The target is UPF0305 protein Mpet_1094 from Methanolacinia.

Target sequence: MKASELFEAIKDDLSTISEYISLMKCIHETNSKDSATQSSILVEYDYAAYREIMNEACPNPDIVIESDRVEEFREALNRYFDEYAPGETDLRCYVTNISLYLVFIAKKPLHPPGIDVPDLKVIKGEDGHYYCSRKGKIFDGEPTLCRYCVCRPI

Starting minibinder sequence: NEERRRAAERIEELIKELRELLEKRGYSLEDKMIFAEFQLQFVYYVMFYGDPKELKKFEKELLEKIESLKKR

The two are predicted to dock like this:
Amino acid sequence: MKASELFEAIKDDLSTISEYISLMKCIHETNSKDSATQSSILVEYDYAAYREIMNEACPNPDIVIESDRVEEFREALNRYFDEYAPGETDLRCYVTNISLYLVFIAKKPLHPPGIDVPDLKVIKGEDGHYYCSRKGKIFDGEPTLCRYCVCRPI
Amino acid sequence: NEERRRAAERIEELIKELRELLEKRGYSLEDKMIFAEFQLQFVYYVMFYGDPKELKKFEKELLEKIESLKKR
């Protein structure tokens, strides 16, 4: 599929959760009045991506994305939500579509660059590539969402 | 990583309890914002395999919030 096709589908899905988006906007406005925290950085990263999706043109719109890889990632996210947050439909829509944008269209990390907490550090290197301390770590021998992330291991 | 999995399960149960308490109280806009922020943090830490110590810190913050709401 073309990146522009995925981008429009992402935009359409995000348009269905306007009440949830209003809530994220309220959190963003509250955060702009307070000092940033590590949890604020996570929320602001997703909201910044949301604003890019809704207010900017699709980057590289004619690039071909493998449809099977998109569906594989979507299914992996669905399994996590089915297990840990069933019934959180708006949360699932928000996180899934922002993650699809970051991974396949924007080519940006799933975690914000600059985050630096124990066992999770994400940086942008001088070579222009992203690096993450979690990349390449194995959990219970199972594939993780990190396999889709653009980050390289530190 | 049985420790991480167990911590994630405890956090999920606490998030369910918090949601139920907020719903019983009418779920103000401020409550909705607090809950949504906790849910996003849970997704990022569970889905991206956070350190068990960070999960315990998150669990403690959830417990404190739940106990605060029960006192009202």
């Amino acid at each position: 599929m073309k990146a522009s096709e995925l981008f429009e589908a992402i935009k359409d899905d995000l348009s269905t959760i306007s009440e949830y988006i209003s809530l994220m906007k309220c959190i963003h406005e509250t955060n702009s009045k307070d000092s940033a925290t590590q949890s604020s950085i996570l929320v602001e990263y997703d909201y910044a991506a949301y604003r890019e999706i809704m207010n900017e043109a699709c980057p590289n719109p004619d690039i071909v994305i493998e449809s099977d890889r998109v569906e594989e990632f979507r299914e992996a996210l669905n399994r996590y939500f089915d297990e840990y947050a069933p019934g959180e439909t708006d949360l699932r829509c928000y996180v899934t579509n922002i993650s699809l944008y970051l991974v396949f269209i924007a080519k940006k990390p799933l975690h914000p660059p600059g985050i630096d907490v124990p066992d999770l550090k994400v940086i942008k290197g001088e070579d222009g590539h992203y690096y993450c301390s979690r990349k390449g770590k194995i959990f219970d021998g199972e594939p993780t969402l990190c396999r889709y992330c653009v980050c390289r291991p530190i | 990583n049985e420790e991480r999995r167990r911590a994630a399960e405890r956090i999920e149960e606490l998030i369910k309890e918090l949601r139920e308490l907020l719903e019983k109280r009418g779920y103000s806009l401020e409550d909705k914002m607090i809950f949504a922020e906790f849910q996003l943090q849970f997704v990022y830490y569970v889905m991206f395999y956070g350190d068990p110590k960070e999960l315990k810190k998150f669990e403690k913050e959830l417990l404190e919030k739940i106990e605060s709401l029960k006192k009202r």

All structures and rankings here come from computed predictions of the interface, not from measurements of affinity.

Trial 1 makes the replacement Glu54→Ser in the binder's third helix, where the glutamate rests against target Pro118. The variant ranks higher than the start and becomes the working design. Ser54 forms a hydrogen bond to the backbone of Pro118, and binder Asn1 and Arg4 reach target Asp140, although binder Leu40 loses some packing. A small hydroxyl may suit this loop because it can donate a hydrogen bond, which a carboxylate cannot.

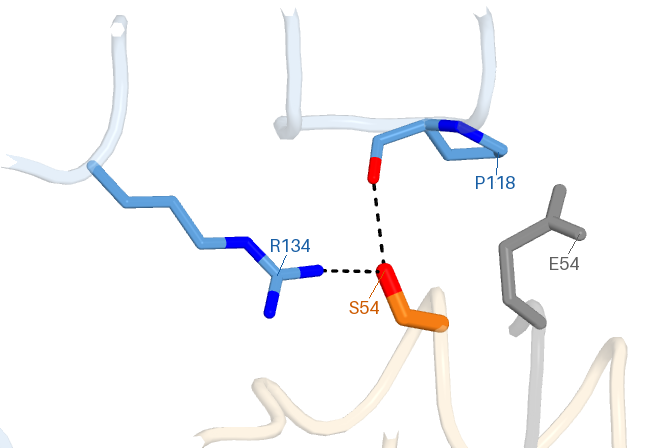
Glu54→Ser beside target Pro118 and Arg134, with the old side chain gray, the new one orange and target residues blue. These views use one predicted model apiece and draw its polar contacts as dashes; the text counts only contacts that most of the models share.

Trial 2 reverses a charge in the binder's second helix with Lys32→Glu. The lysine lies against target Leu23. This design ranks lower, so lysine stays. Glu32 still touches Leu23, leaving no obvious local explanation, but binder Glu37 and Tyr45 lose packing, which suggests a less favorable seating of the helix.

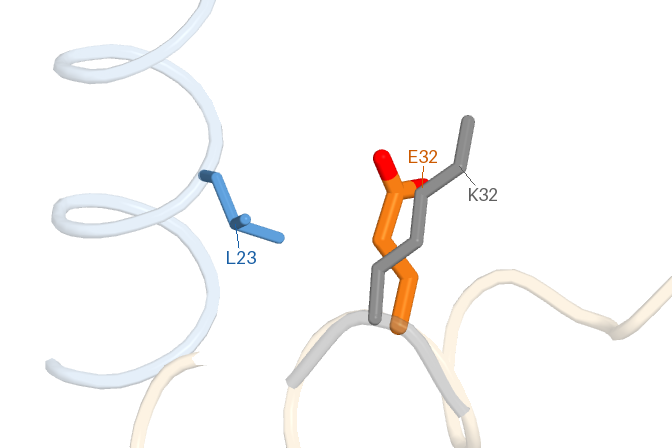
Lys32→Glu next to target Leu23.

In trial 3, Lys57→Glu changes a third-helix residue that has no consistent contact with the target. The ranking is essentially unchanged, and the replacement is not kept. Glu57 reaches target Pro118, but this peripheral contact appears to add little.

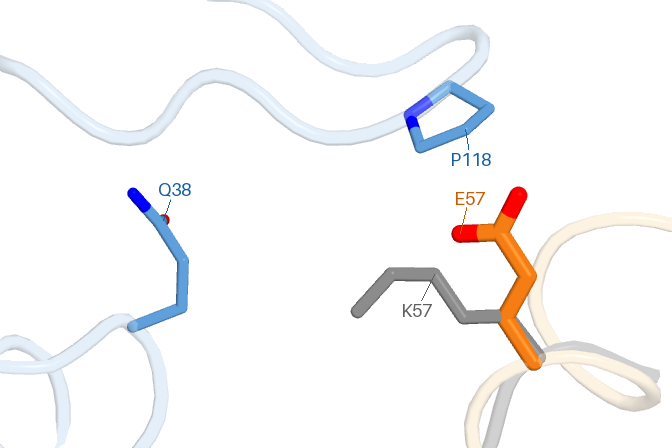
Lys57→Glu with target Gln38 and Pro118.

Trial 4 tests Glu37→Ile in the second helix, where the glutamate leans on target Ile27. The result ranks about level with the working design, which stays as it is. Isoleucine meets the same partner, so extra hydrophobicity alone seems to offer no advantage here.

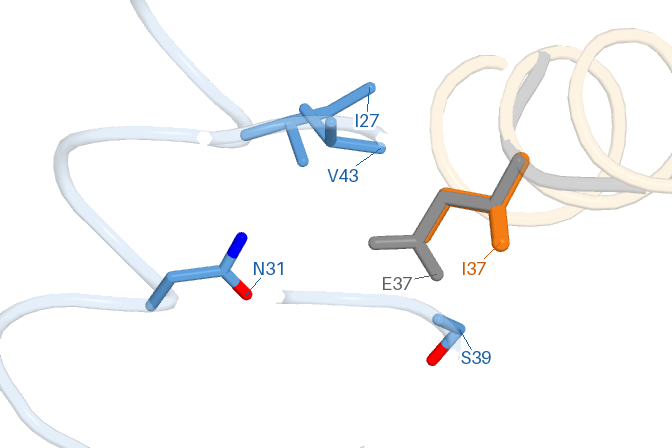
Glu37→Ile among target Ile27, Asn31, Ser39 and Val43.

Trial 5, Tyr44→Phe, removes a hydroxyl from the second helix. The tyrosine sits against target Leu42, Asp46 and His111, with a hydrogen bond to Asp46 and a backbone hydrogen bond to His111. The variant ranks lower and is dropped. Phenylalanine keeps Leu42 and His111 and reaches target Val117 and Leu120, but the hydrogen bonds disappear. The added nonpolar contact probably cannot make up for a well-placed polar anchor.

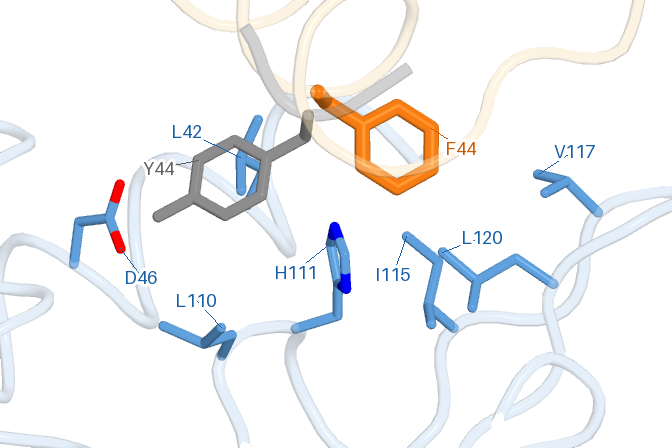
Tyr44→Phe with nearby target residues, including Leu42, Asp46 and His111.

Trial 6 turns to the first helix with Arg19→Ile, replacing an arginine that forms a salt bridge with target Glu88. It ranks lower, and arginine is retained. Ile19 finds no lasting partner, and binder Glu12 loses touch with target Tyr84. The likely cause is that isoleucine has neither the reach nor the charge to engage Glu88.

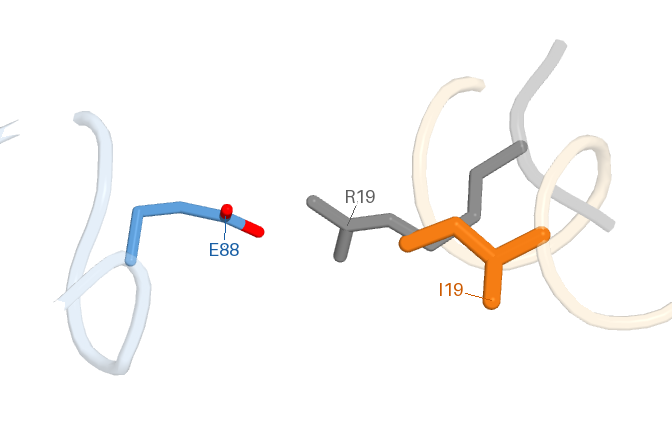
Arg19→Ile near target Glu88.

Trial 7 tries Glu37→His at the binder position that rests on target Ile27. Histidine ranks lower than glutamate and is discarded. Its ring only grazes target Ile27, Ser39 and Val43, perhaps because a compact, rigid group follows this surface poorly.

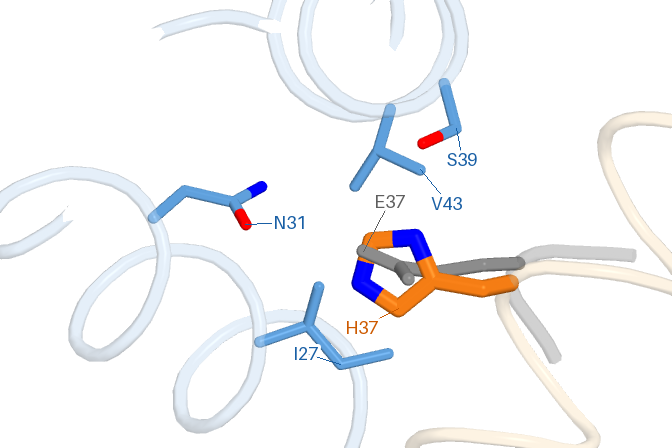
Glu37→His with target Ile27, Asn31, Ser39 and Val43.

In trial 8, Met33→Asp replaces a second-helix methionine that spans target Leu23, Cys26 and Ile27. The design ranks far lower and is set aside. The prediction yields no reliable binding arrangement, so there are no new contacts to interpret. Plausibly, a short, charged side chain cannot cover this hydrophobic patch and is costly to remove from water.

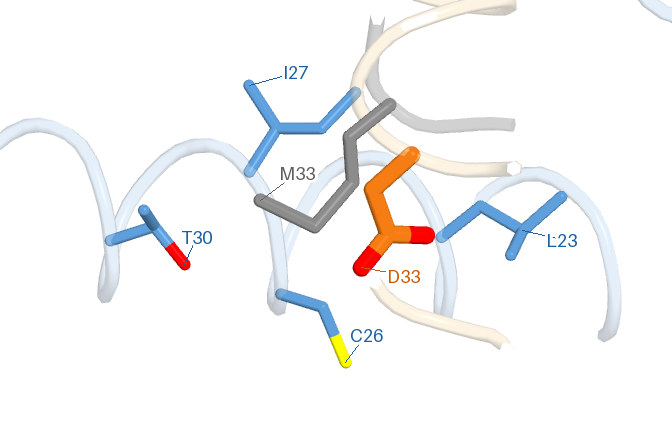
Met33→Asp with target Leu23, Cys26, Ile27 and Thr30.

Trial 9 makes Glu37→Lys, reversing the charge of the binder residue beside target Ile27. This version ranks higher, and Lys37 joins Ser54 in the working design. Lysine also lies against Ile27, so the contacts alone do not explain the gain. Since isoleucine makes no difference and histidine ranks lower, one reasonable inference is that the site favors a long, flexible chain with a positive tip.

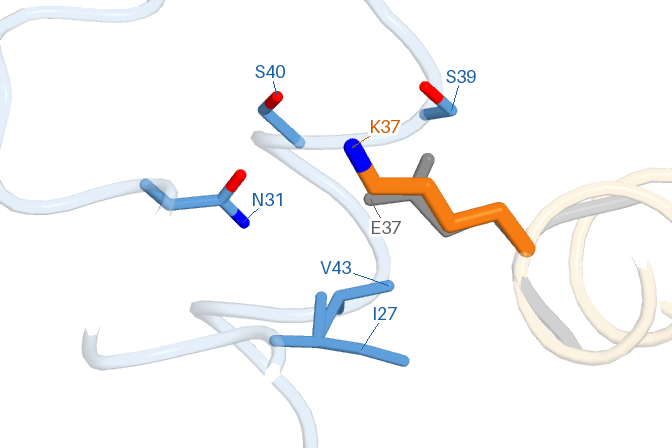
Glu37→Lys among target Ile27, Asn31, Ser39, Ser40 and Val43.

Trial 10 introduces Leu29→Glu early in the second helix, where leucine lightly brushes target Leu23 and Cys26. The variant ranks lower, so leucine remains. Glutamate keeps only a faint contact with Leu23, and binder Lys53 parts from target Pro118. Even the rim of this hydrophobic patch may disfavor a carboxylate.

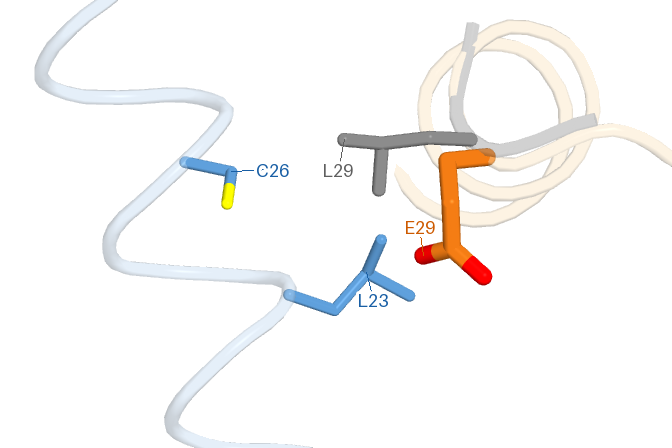
Leu29→Glu beside target Leu23 and Cys26.

Trial 11 enlarges a residue in the middle of the second helix with Leu40→Trp. In the working design, this leucine touches target Val43. Tryptophan ranks far lower and is not kept. It contacts target Leu42, Asp46 and Leu91 as well as Val43, but binder Val43, Tyr44 and Tyr45 lose their packing against target Val95, Asp46 and Val117, respectively. The large ring probably gains its contacts by wedging its neighbors away.

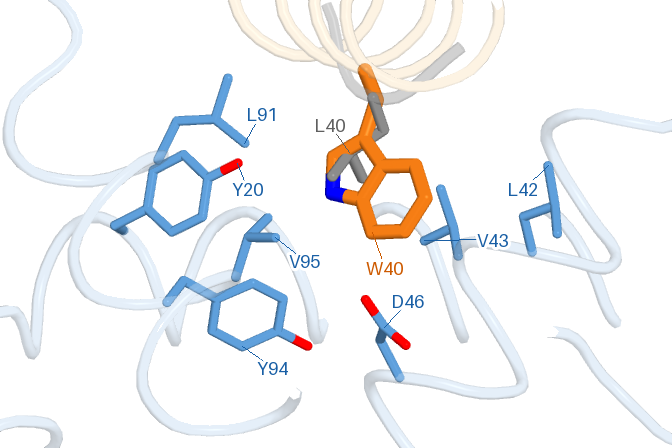
Leu40→Trp with surrounding target residues, including Leu42, Val43, Asp46 and Leu91.

In trial 12, Arg4→Ile alters a first-helix residue that at this stage only skims target Asp140. The ranking hardly moves, and arginine stays. Ile4 has no persistent contact, which suggests that the arginine's glancing interaction contributes little, in contrast to the salt bridge of binder Arg19.

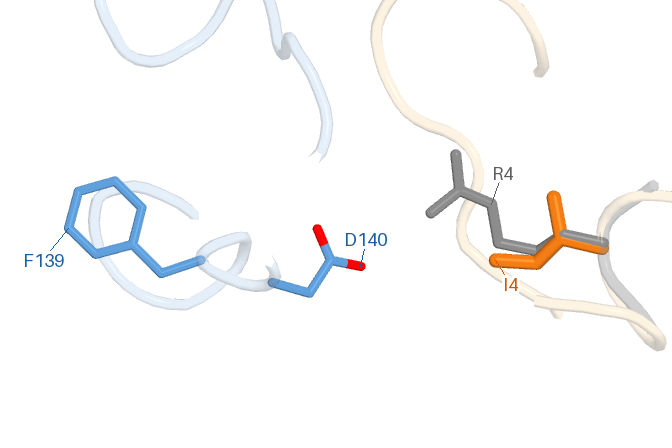
Arg4→Ile near target Phe139 and Asp140.

Trial 13 makes Asp51→Asn in the loop after the binder's second helix, where the aspartate touches the similarly charged target Asp119. The two designs rank about the same, so Asp51 remains. Asparagine removes the pairing of like charges and forms a hydrogen bond to Asp119. The contacts do not reveal why this brings no benefit.

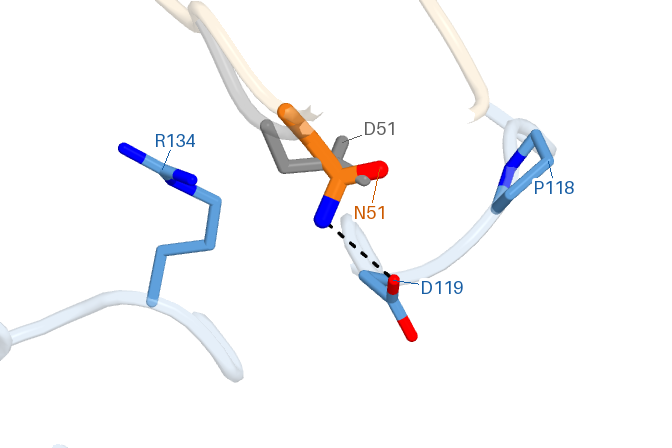
Asp51→Asn with target Pro118, Asp119 and Arg134.

Trial 14 adds a single carbon to the binder's second helix through Val43→Ile. The valine nestles against target Phe81, Leu91 and Val95. Isoleucine ranks higher and is carried forward with Lys37 and Ser54. It retains only Phe81 as a partner, but binder Gln39, Leu40 and Tyr44 gain packing against target Glu88, Leu42 and Val95, respectively. Binder Asp51 also leaves the charge of target Asp119, while Ser54 loses its hydrogen bond. The benefit seems to come from a resettling of the wider interface.

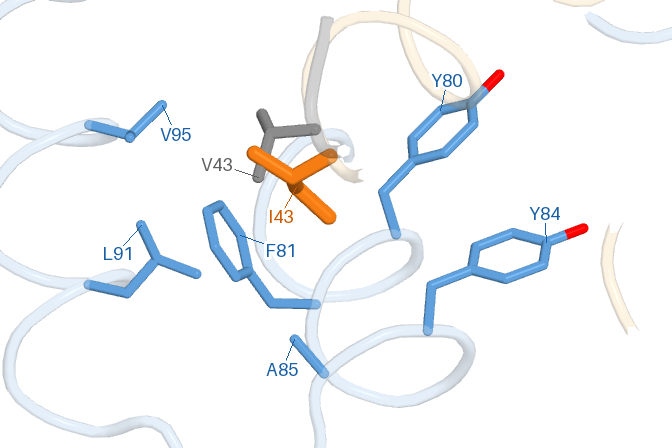
Val43→Ile with nearby target residues, including Phe81, Leu91 and Val95.

Trial 15 tests Ala8→Trp in the first helix, where alanine sits against target Tyr84. The variant ranks far lower than the working design and is dropped. Trp8 still meets Tyr84, but distant contacts shift: binder Arg4, Lys37 and Leu40 lose packing, while Met33 and Tyr45 gain partners. The bulky ring may tilt the binder out of its preferred position.

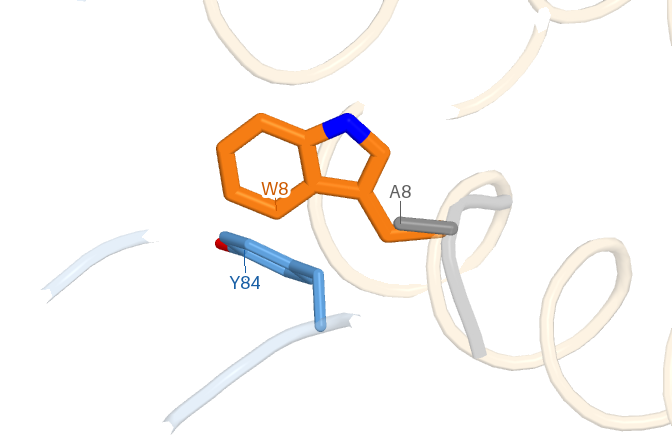
Ala8→Trp beside target Tyr84.

In trial 16, Tyr49→His changes a binder loop residue that lies against target His111, Ile115 and Leu120. The result ranks lower, leaving tyrosine in place. Histidine keeps Leu120 but otherwise turns to target Asp119 and Arg134, with a backbone hydrogen bond to the latter. Binder Asp51 loses its salt bridge to Arg134 and again sits near Asp119. Both the lost aromatic packing and the poorer charge pairing could contribute.

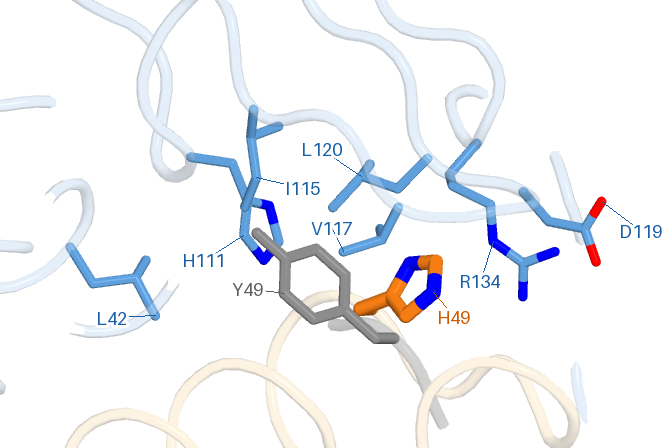
Tyr49→His with target residues including His111, Ile115, Asp119, Leu120 and Arg134.

Trial 17 makes Tyr45→Arg in the second helix, where the tyrosine has only light contact with target Gln38 and Val117. Arginine ranks lower and is not adopted. It brushes Gln38 alone, binder Leu40 switches partners, and binder Arg4 and Lys37 lose packing. The aromatic ring may help position the helix despite touching so little.

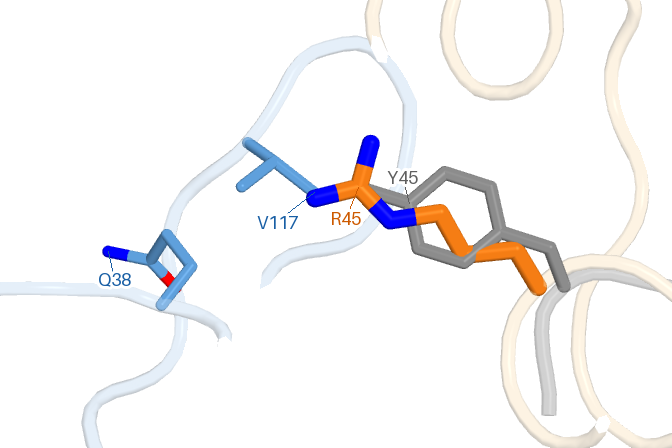
Tyr45→Arg near target Gln38 and Val117.

Trial 18, Ala7→Val, changes a first-helix residue with no regular target partner. It ranks on a par with the working design, so alanine stays. Valine also makes no lasting contact, which probably explains why the added bulk matters so little.

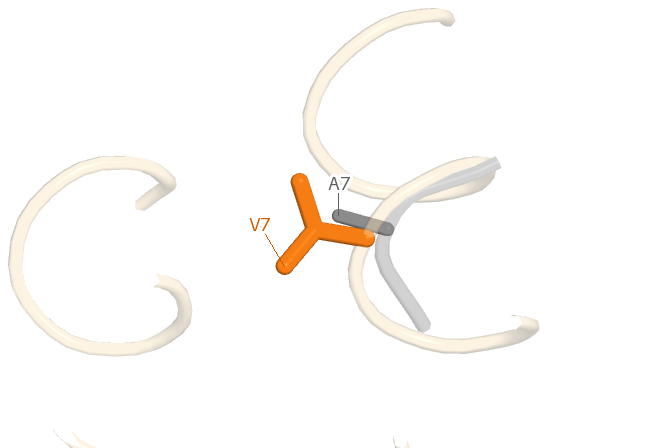
Ala7→Val, with no target residue close enough to be drawn.

The best design overall is the one from trial 14, carrying Glu37→Lys/Val43→Ile/Glu54→Ser. It ranks far higher than the start, and its interface is predicted with confidence.

Final sequence: NEERRRAAERIEELIKELRELLEKRGYSLEDKMIFAKFQLQFIYYVMFYGDPKSLKKFEKELLEKIESLKKR

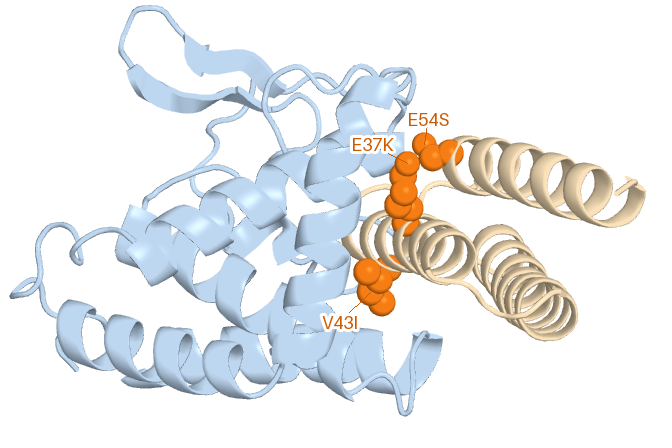
The whole final complex, with the target pale blue, the binder pale orange and the side chains that differ from the start as orange spheres.

The predictions favor a binder whose second helix lays hydrophobic side chains along the target's helices. Binder Met33 covers target Cys26 and Ile27, Leu40 meets target Leu42 and Val43, and Ile43 rests on target Phe81. Position 44 favors tyrosine, whose hydroxyl can bond to target Asp46, and tyrosine is also preferred to the alternatives tried at 45 and 49. Binder Phe42, Val46, Met47 and Phe48 extend the modelled hydrophobic surface, though no trial tests them.

Around this core, the predictions favor long, positive side chains at binder positions 19 and 37. Arg19 pairs with target Glu88, and in the final model Lys37 forms a salt bridge with target Asp34 and a hydrogen bond with target Ser40. At binder position 54, a small serine is preferred to glutamate, although its hydrogen bond does not persist.

The predictions disfavor acidic residues at binder positions 29, 32 and especially 33, near the target's Leu23 patch, as well as histidine at 37 and tryptophan at 8 or 40. The replacements tried at positions 4, 7, 51 and 57 make little difference. Overall, this target is predicted to reward side chains that fit together with their neighbors and preserve the polar anchors to its Asp46 and Glu88.